The target is a SWIM zinc finger family protein from Bacteroidota, shown here as a sequence that may represent just one domain. The binding site combines an N-terminal helix and loop, a short strand, a loop rich in basic residues, and a C-terminal helix.

Target sequence: MSEEQTTQLAPDSSSLKAGKDLANDRKWLNYQSNARVLWGEVQGSGKDPYRTQIDLQNIAFKCSCPSRKFPCKHGLGLLFLVAKKNGEIPQVEAEPTWVSEWMNKRTEKIETKAKKEEA

Starting design, a 90-residue minibinder: QQQRFEELKREAEEQLIRIFKILQQMINSLNPSPKDRREFNRMIRFYSYQLQNMYDDIDDEEELKQFRRQLREVARSIIRALIKYRRKKQ

Folding the sequences together gives this model.
């Protein structure tokens, strides 16, 4: 996903700016991807880091932050970071449990909804 | 308790649909230029798709509350942008 494509996903200019500011290795505790999902952990204002994940096959965002805005700056920041690195980020096959749980539930719900719409 | 959750979840989807119908009606009533109409329609398609994804991801009452908050904020932001557009066009 390109920087231009990511810019188009920002809900407003302040989210765009905040997302670009988060496109920095030092902001992230970790981040990885595989063919289907991109994820990372980023320190927020609270005690625990926020867990951010993005379905790369059907663009969708999930983040544990309390933001009312969508996509939040953390999701945008992760996409901007990947774009800044030309997609050269750590590739791992194994997903954290919290990533696999979300992705598997998404896959099941998308399939179930498609079947209901056909009926 | 599960029956109540599923009922509230269905009501949230109905609210999502209803709100975006209203937003489209507001855009149409502004009679925007072809360029501005395309931008508004792109915005509507993007947010409706993402909110649908969030709706599909709702598994418990906490996620339902988060969805409703984000739905309200998105609607409020779009309405404010449309009101601002109307004033600027005049």
């Amino acid at each position: 996903m390109s920087e231009e494509q990511t810019t188009q996903l920002a809900p407003d200019s302040s989210s765009l700016k905040a997302g670009k500011d988060l496109a920095n290795d030092r902001k992230w505790l970790n981040y990885q991807s595989n063919a289907r999902v991109l994820w990372g952990e980023v320190q927020g204002s609270g005690k625990d880091p926020y867990r951010t994940q993005i379905d790369l096959q059907n663009i969708a965002f999930k983040c544990s932050c309390p933001s009312r805005k969508f996509p939040c700056k953390h999701g945008l920041g992760l996409l901007f970071l990947v774009a800044k690195k030309n997609g050269e980020i750590p590739q791992v096959e194994a997903e954290p449990t919290w990533v696999s749980e979300w992705m598997n539930k998404r896959t099941e719900k998308i399939e179930t909804k498609a079947k209901k719409e056909e009926a | 308790q599960q029956q109540r959750f599923e009922e509230l979840k269905r009501e949230a989807e109905e609210q999502l649909i209803r709100i975006f119908k209203i937003l489209q009606q507001m855009i149409n009533s502004l009679n925007p230029s072809p360029k501005d109409r395309r931008e508004f329609n792109r915005m509507i398609r993007f947010y409706s798709y993402q909110l649908q994804n969030m709706y599909d991801d709702i598994d418990d009452e906490e996620e339902l509350k988060q969805f409703r908050r984000q739905l309200r904020e998105v609607a409020r932001s779009i309405i404010r942008a449309l009101i601002k557009y109307r004033r600027k066009k005049q």

All structures and changes in binding described here are computed, and none has been confirmed by experiment.

The binder meets the site mainly through its second and third helices. Helix 2 runs past target L9, I59 and F70 and ends in aspartates that pair with target lysines, while helix 3 faces target S67 and R68. Each variant is compared with the working design, the best one so far.

## Variant 1: F46L

Bearing the F46L substitution, the binder is predicted to bind the target less strongly. Binder F46, in helix 2, rests against target L9. Leucine is also hydrophobic but lacks the broad, flat ring, and the variant cannot be placed reliably on the target. The smaller side chain may leave this contact underfilled.

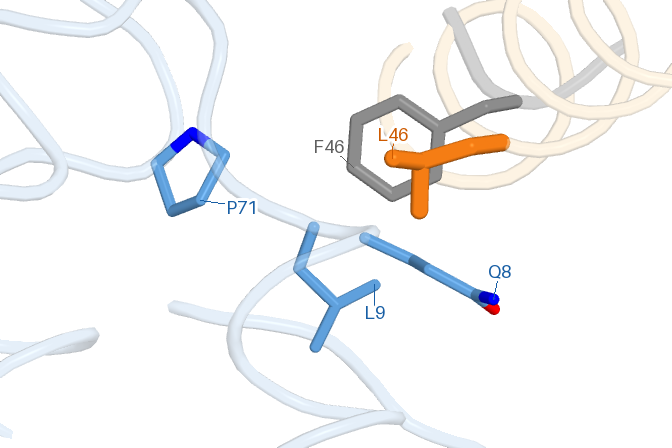
F46L near target Q8, L9 and P71, with the old side chain in gray, the new one in orange and target residues in blue. In every panel, a dashed line is a polar contact in that particular model; the discussion ignores those that don't recur across predictions.

## Variant 2: S77Y

Here's what S77Y does to this binder: it lowers predicted affinity. Binder S77, in helix 3, has no consistent contact with the target at this stage, and tyrosine leaves the binding mode uncertain. Lost contacts cannot explain this, though the ring may be too bulky for the position.

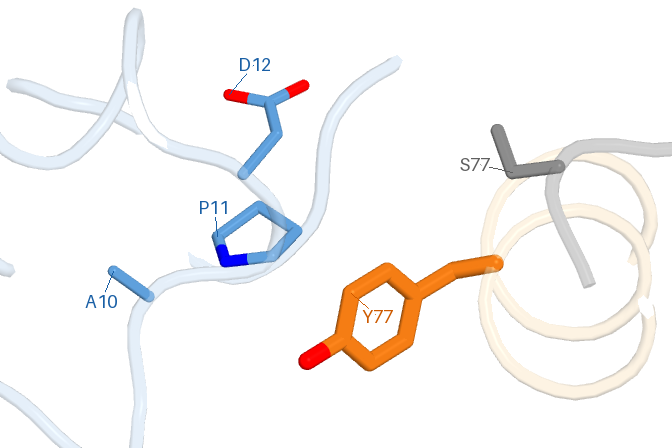
S77Y beside target A10, P11 and D12.

## Variant 3: Y49F

The Y49F mutant shows diminished target binding in the prediction. Binder Y49, in helix 2, only grazes target N58 and I59, yet removing its hydroxyl leaves no dependable model of the complex. Such light contacts do not account for the loss, but a polar tip may suit this location.

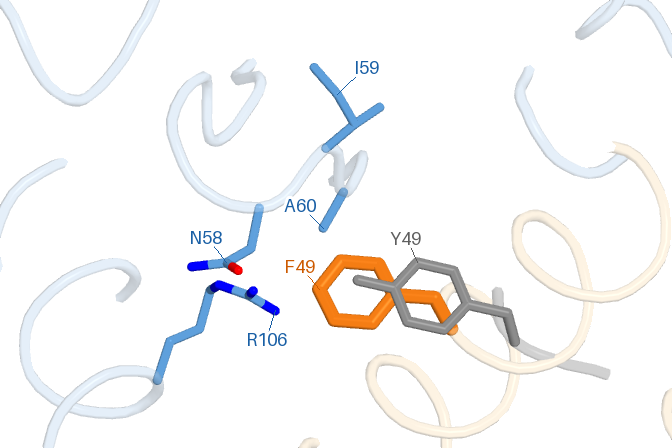
Y49F with target N58, I59, A60 and R106.

## Variant 4: F46Y

Predicted engagement of the target by the F46Y variant wanes. The ring that meets target L9 gains a hydroxyl, and the binder's placement becomes uncertain. Together with F46L, this suggests that the position needs both the shape and the nonpolar character of phenylalanine.

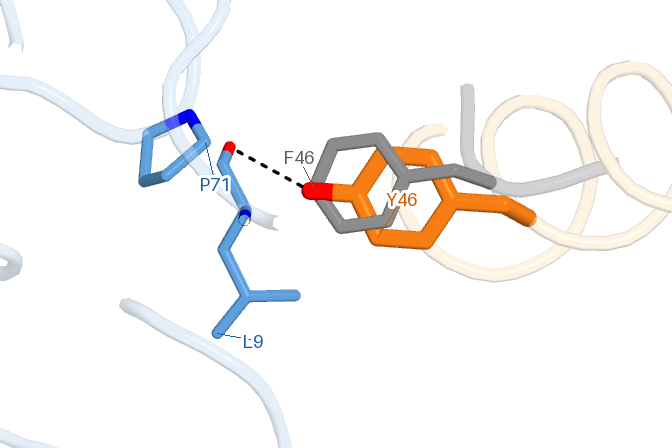
F46Y beside target L9 and P71.

## Variant 5: M54K

With the M54K substitution, the binder is expected to bind more strongly. Binder M54, in helix 2, lies against target F70, and lysine keeps that contact, since its long hydrocarbon stem can stand in for methionine. Elsewhere, binder Q66 gains a hydrogen bond to the backbone of target C65, so the benefit may be indirect. M54K enters the working design.

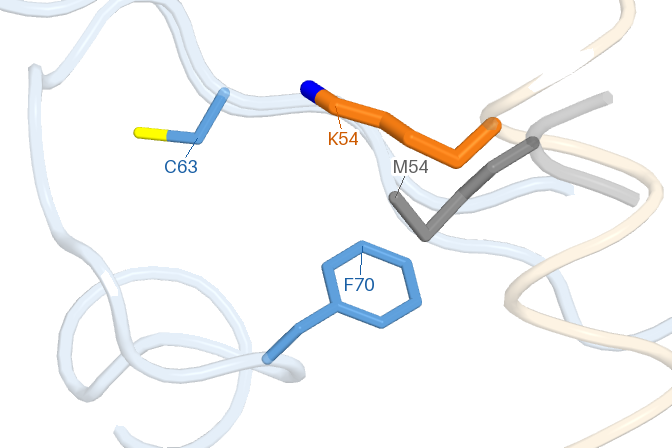
M54K near target C63 and F70.

## Variant 6: D56L

D56L sharply lowers this binder's predicted affinity. Binder D56, at the end of helix 2, forms a salt bridge with target K113 and lies against K109, with which it also makes a backbone hydrogen bond. Leucine gives no clear binding mode, probably because it offers these lysines no complementary charge.

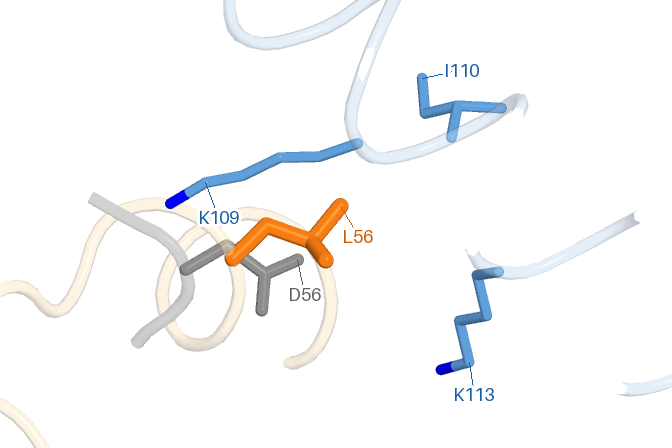
D56L with target K109, I110 and K113.

## Variant 7: L51K

For the L51K mutant, computed target binding is greatly diminished. Binder L51, in helix 2, makes only slight contact with target F70, too little to explain why lysine leaves the complex unresolved. A charge may be poorly tolerated here, whether beside F70 or within the binder's own helical packing.

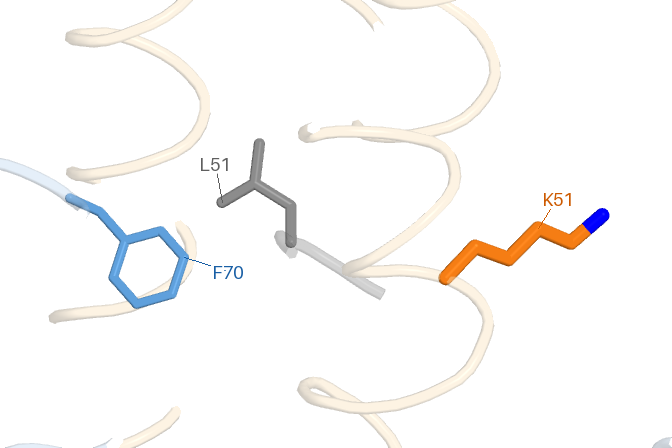
L51K near target F70, with the variant laid onto the earlier design's pose.

## Variant 8: Q50L

Modelled engagement of the target by the Q50L variant falls steeply. Binder Q50, in helix 2, hydrogen bonds to the backbone of target I59 while nestling against F61 and F70. Leucine has no amide to make that bond, and no reliable placement emerges. Despite its aromatic neighbours, this position seems to need a polar group.

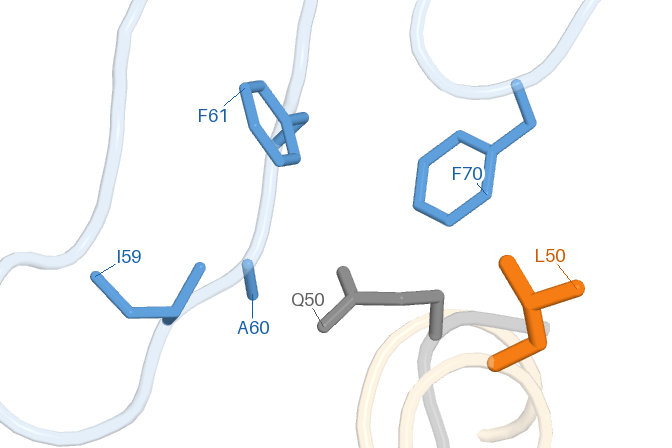
Q50L among target I59, A60, F61 and F70.

## Variant 9: E73Q

Carrying E73Q, the binder is predicted to hold the target less tightly. Binder E73, in helix 3, sits against target R68, and glutamine does the same, so the contacts alone do not explain the decline. The likely cost is the loss of negative charge next to a basic loop.

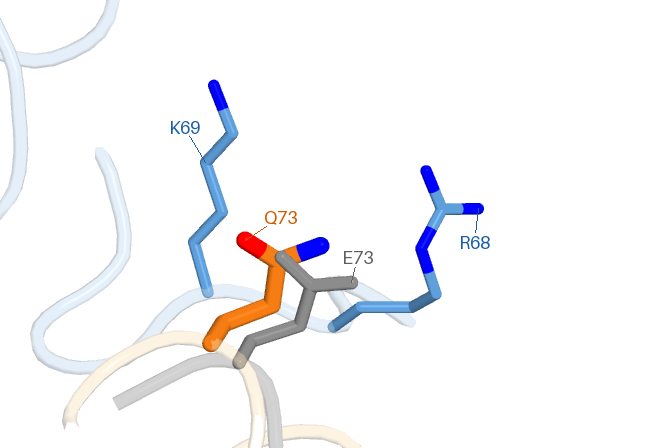
E73Q facing target R68 and K69.

## Variant 10: Y47F

Here's what Y47F does: it raises predicted affinity by a large margin. Binder Y47, in helix 2, hydrogen bonds to the backbone of target L9 and leans on P11. Phenylalanine gives up that bond but contacts A10, P11 and P71. Without the hydroxyl, the ring appears to settle better into this nonpolar patch, so a hydrogen bond is not always worth keeping. The working design becomes Y47F/M54K.

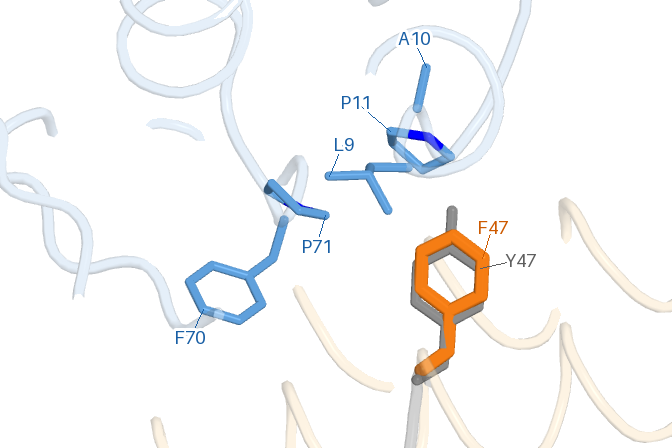
Y47F with target L9, A10, P11, F70 and P71.

## Variant 11: S77Y

On the Y47F/M54K background, the S77Y mutant has diminished predicted binding. Binder S77 now hydrogen bonds to the backbone of target P11. Tyrosine trades that bond for contact with P11 and D12, and binder F47 loses touch with target P71. Both tests of this substitution fit the idea that a large ring disturbs how the binder sits.

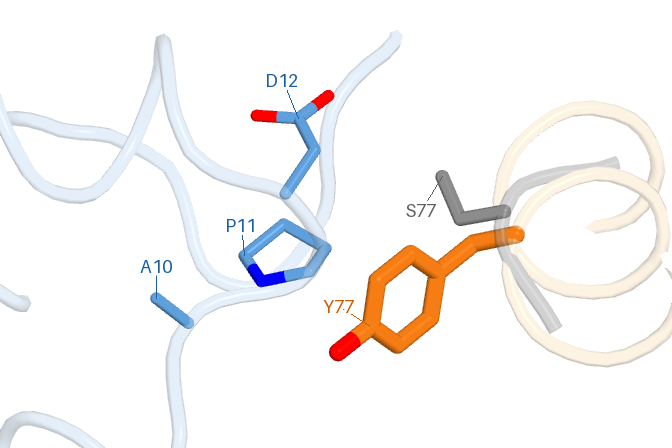
S77Y on the Y47F/M54K background, beside target A10, P11 and D12.

## Variant 12: K54E

Engagement of the target by the K54E variant is computed to drop markedly. Binder K54 lies along target F70, whereas glutamate yields no trustworthy complex. Its shorter stem and nearby carboxylate probably suit an aromatic face less well than either lysine or methionine. Even on a basic target, an acid does not help everywhere.

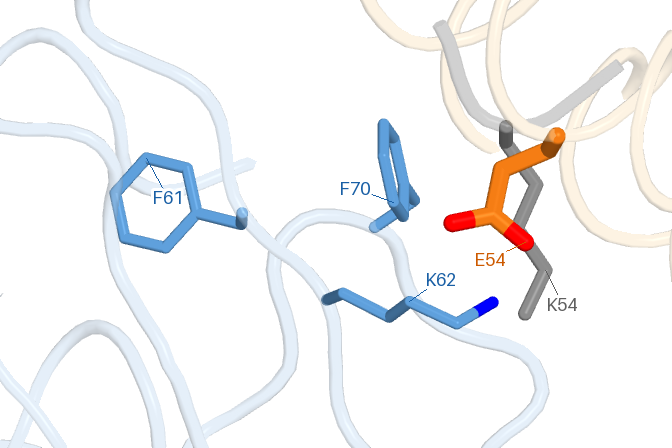
K54E near target F61, K62 and F70.

## Variant 13: L51Y

Bearing the L51Y substitution, the binder is predicted to bind far less strongly. Tyrosine replaces a leucine that merely brushes target F70, and the binder no longer has a well-defined position. The contacts again offer little explanation, although tyrosine, like lysine, brings a polar tip to a nonpolar position.

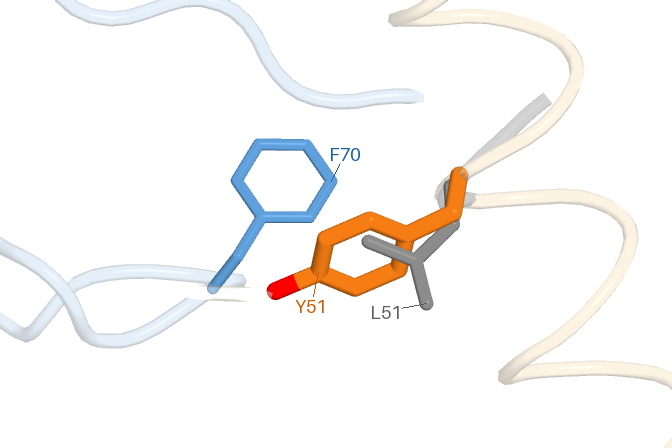
L51Y near target F70, with the variant laid onto the earlier design's pose.

## Variant 14: L51M

L51M keeps this binder's predicted affinity about the same. Methionine skims target F70 just as leucine does, and binder Q66 loses its contact with target P66 at no evident cost. A flexible, nonpolar side chain appears acceptable, but the working design keeps L51.

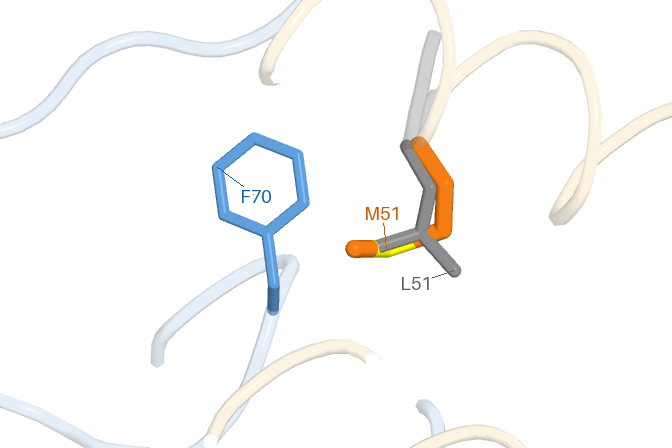
L51M beside target F70.

## Variant 15: L51F

In the L51F mutant, modelled target binding is largely preserved. Phenylalanine makes fuller contact with target F70 than leucine does, without a clear gain, so L51 stays. Since phenylalanine differs from tyrosine only by a hydroxyl, polarity rather than size is the likelier problem with L51Y, and it would also explain L51K.

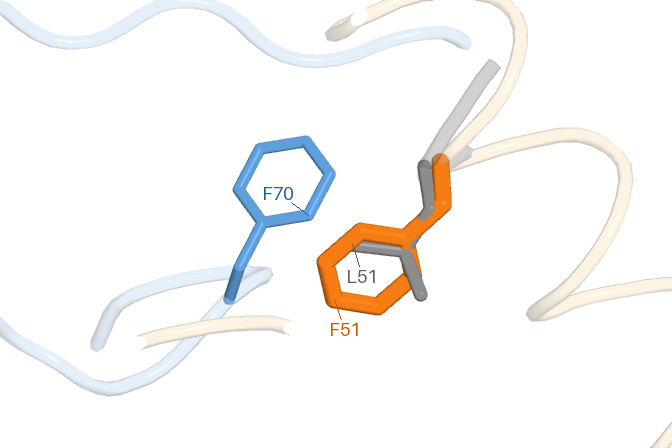
L51F beside target F70.

## Variant 16: Q70A

Predicted engagement of the target by the Q70A variant weakens. Binder Q70, in helix 3, hydrogen bonds to the backbone of target S67 and contacts R68 and F70. Alanine makes only a backbone-to-backbone hydrogen bond with R68. Binder Q66 also loses its hold on target C65, P66 and S67, suggesting that the glutamines secure this loop together.

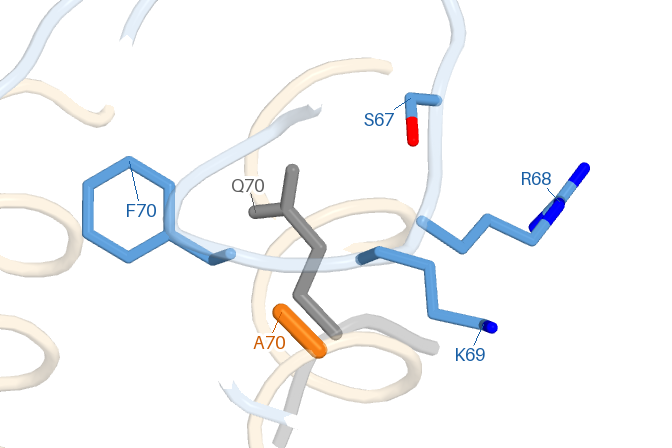
Q70A with target S67, R68, K69 and F70.

## Variant 17: Q50Y

With Q50Y, the binder is expected to bind much less strongly. In the current working design, binder Q50 hydrogen bonds to the backbone of target I59 and F61 and is flanked by F61 and F70. Tyrosine leaves the binding mode undetermined. Its hydroxyl, at the end of a large rigid ring, probably cannot reproduce the amide's geometry.

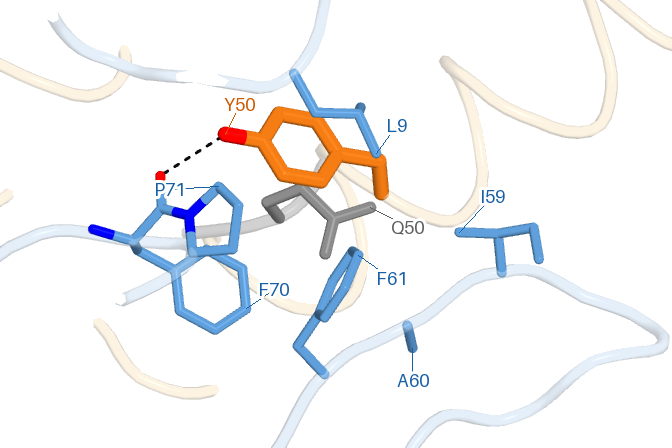
Q50Y among target L9, I59, A60, F61, F70 and P71.

## Variant 18: Q50M

Here's what Q50M does to this binder: it greatly lowers predicted affinity. Methionine resembles glutamine in length and flexibility but cannot replace its hydrogen bonds to target I59 and F61, and no convincing complex results. Leucine, tyrosine and methionine all lack the amide, which points to that group as the key feature.

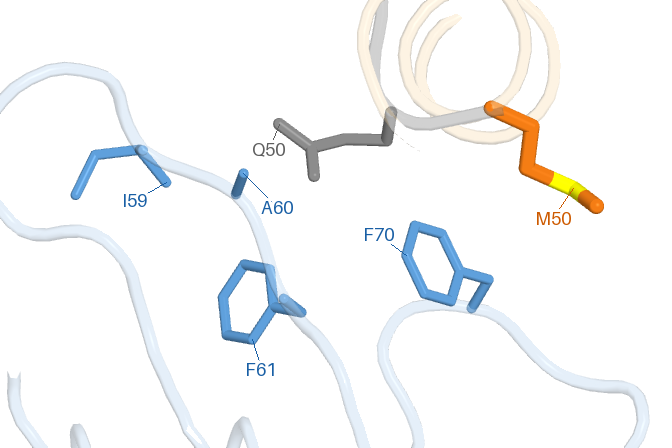
Q50M among target I59, A60, F61 and F70.

## Variant 19: M43R

The M43R mutant shows enhanced target binding in the prediction. Binder M43, in helix 2, makes no lasting contact with the target, whereas arginine reaches the backbone of target P11 and forms a hydrogen bond. That added link at the edge of the interface plausibly explains the gain, and M43R joins the working design.

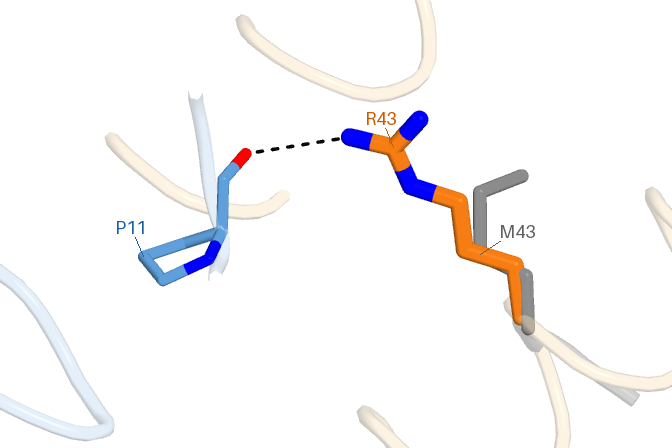
M43R beside target P11.

## The final design

The best design overall is M43R/Y47F/M54K. It is predicted to bind far more strongly than the starting design, and its interface is modelled with confidence.

Final sequence: QQQRFEELKREAEEQLIRIFKILQQMINSLNPSPKDRREFNRRIRFFSYQLQNKYDDIDDEEELKQFRRQLREVARSIIRALIKYRRKKQ

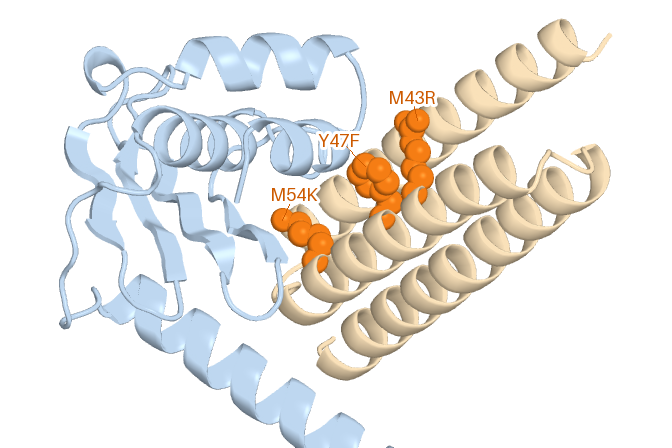
The final complex, with the target in pale blue, the binder in pale orange and the side chains that differ from the start as orange spheres.

## What this target wants from a binder

The predictions favor phenylalanine at binder positions 46 and 47, covering the nonpolar patch of target L9, A10, P11 and P71. Beside it, arginine at 43 and a small serine at 77 bond to the backbone of target P11.

In the centre, they favor glutamine at binder position 50 to engage the backbone around target I59. Binder Q66 and Q70 similarly hold the backbone of the loop containing target S67. Near target F70, binder position 54 does best with lysine, while position 51 accepts nonpolar leucine, methionine or phenylalanine.

The target's basic residues are best met by aspartate at binder position 56, facing K109 and K113, and glutamate at 73, facing R68. Tyrosine is preferred at binder position 49 and hydrogen bonds to target R106 in the final model, a possible reason its hydroxyl matters.

The predictions disfavor tyrosine at binder positions 46, 47, 51 and 77, leucine at 46, lysine at 51 and glutamate at 54. They also argue against removing the amides at 50 and 70, the hydroxyl at 49, or the negative charges at 56 and 73.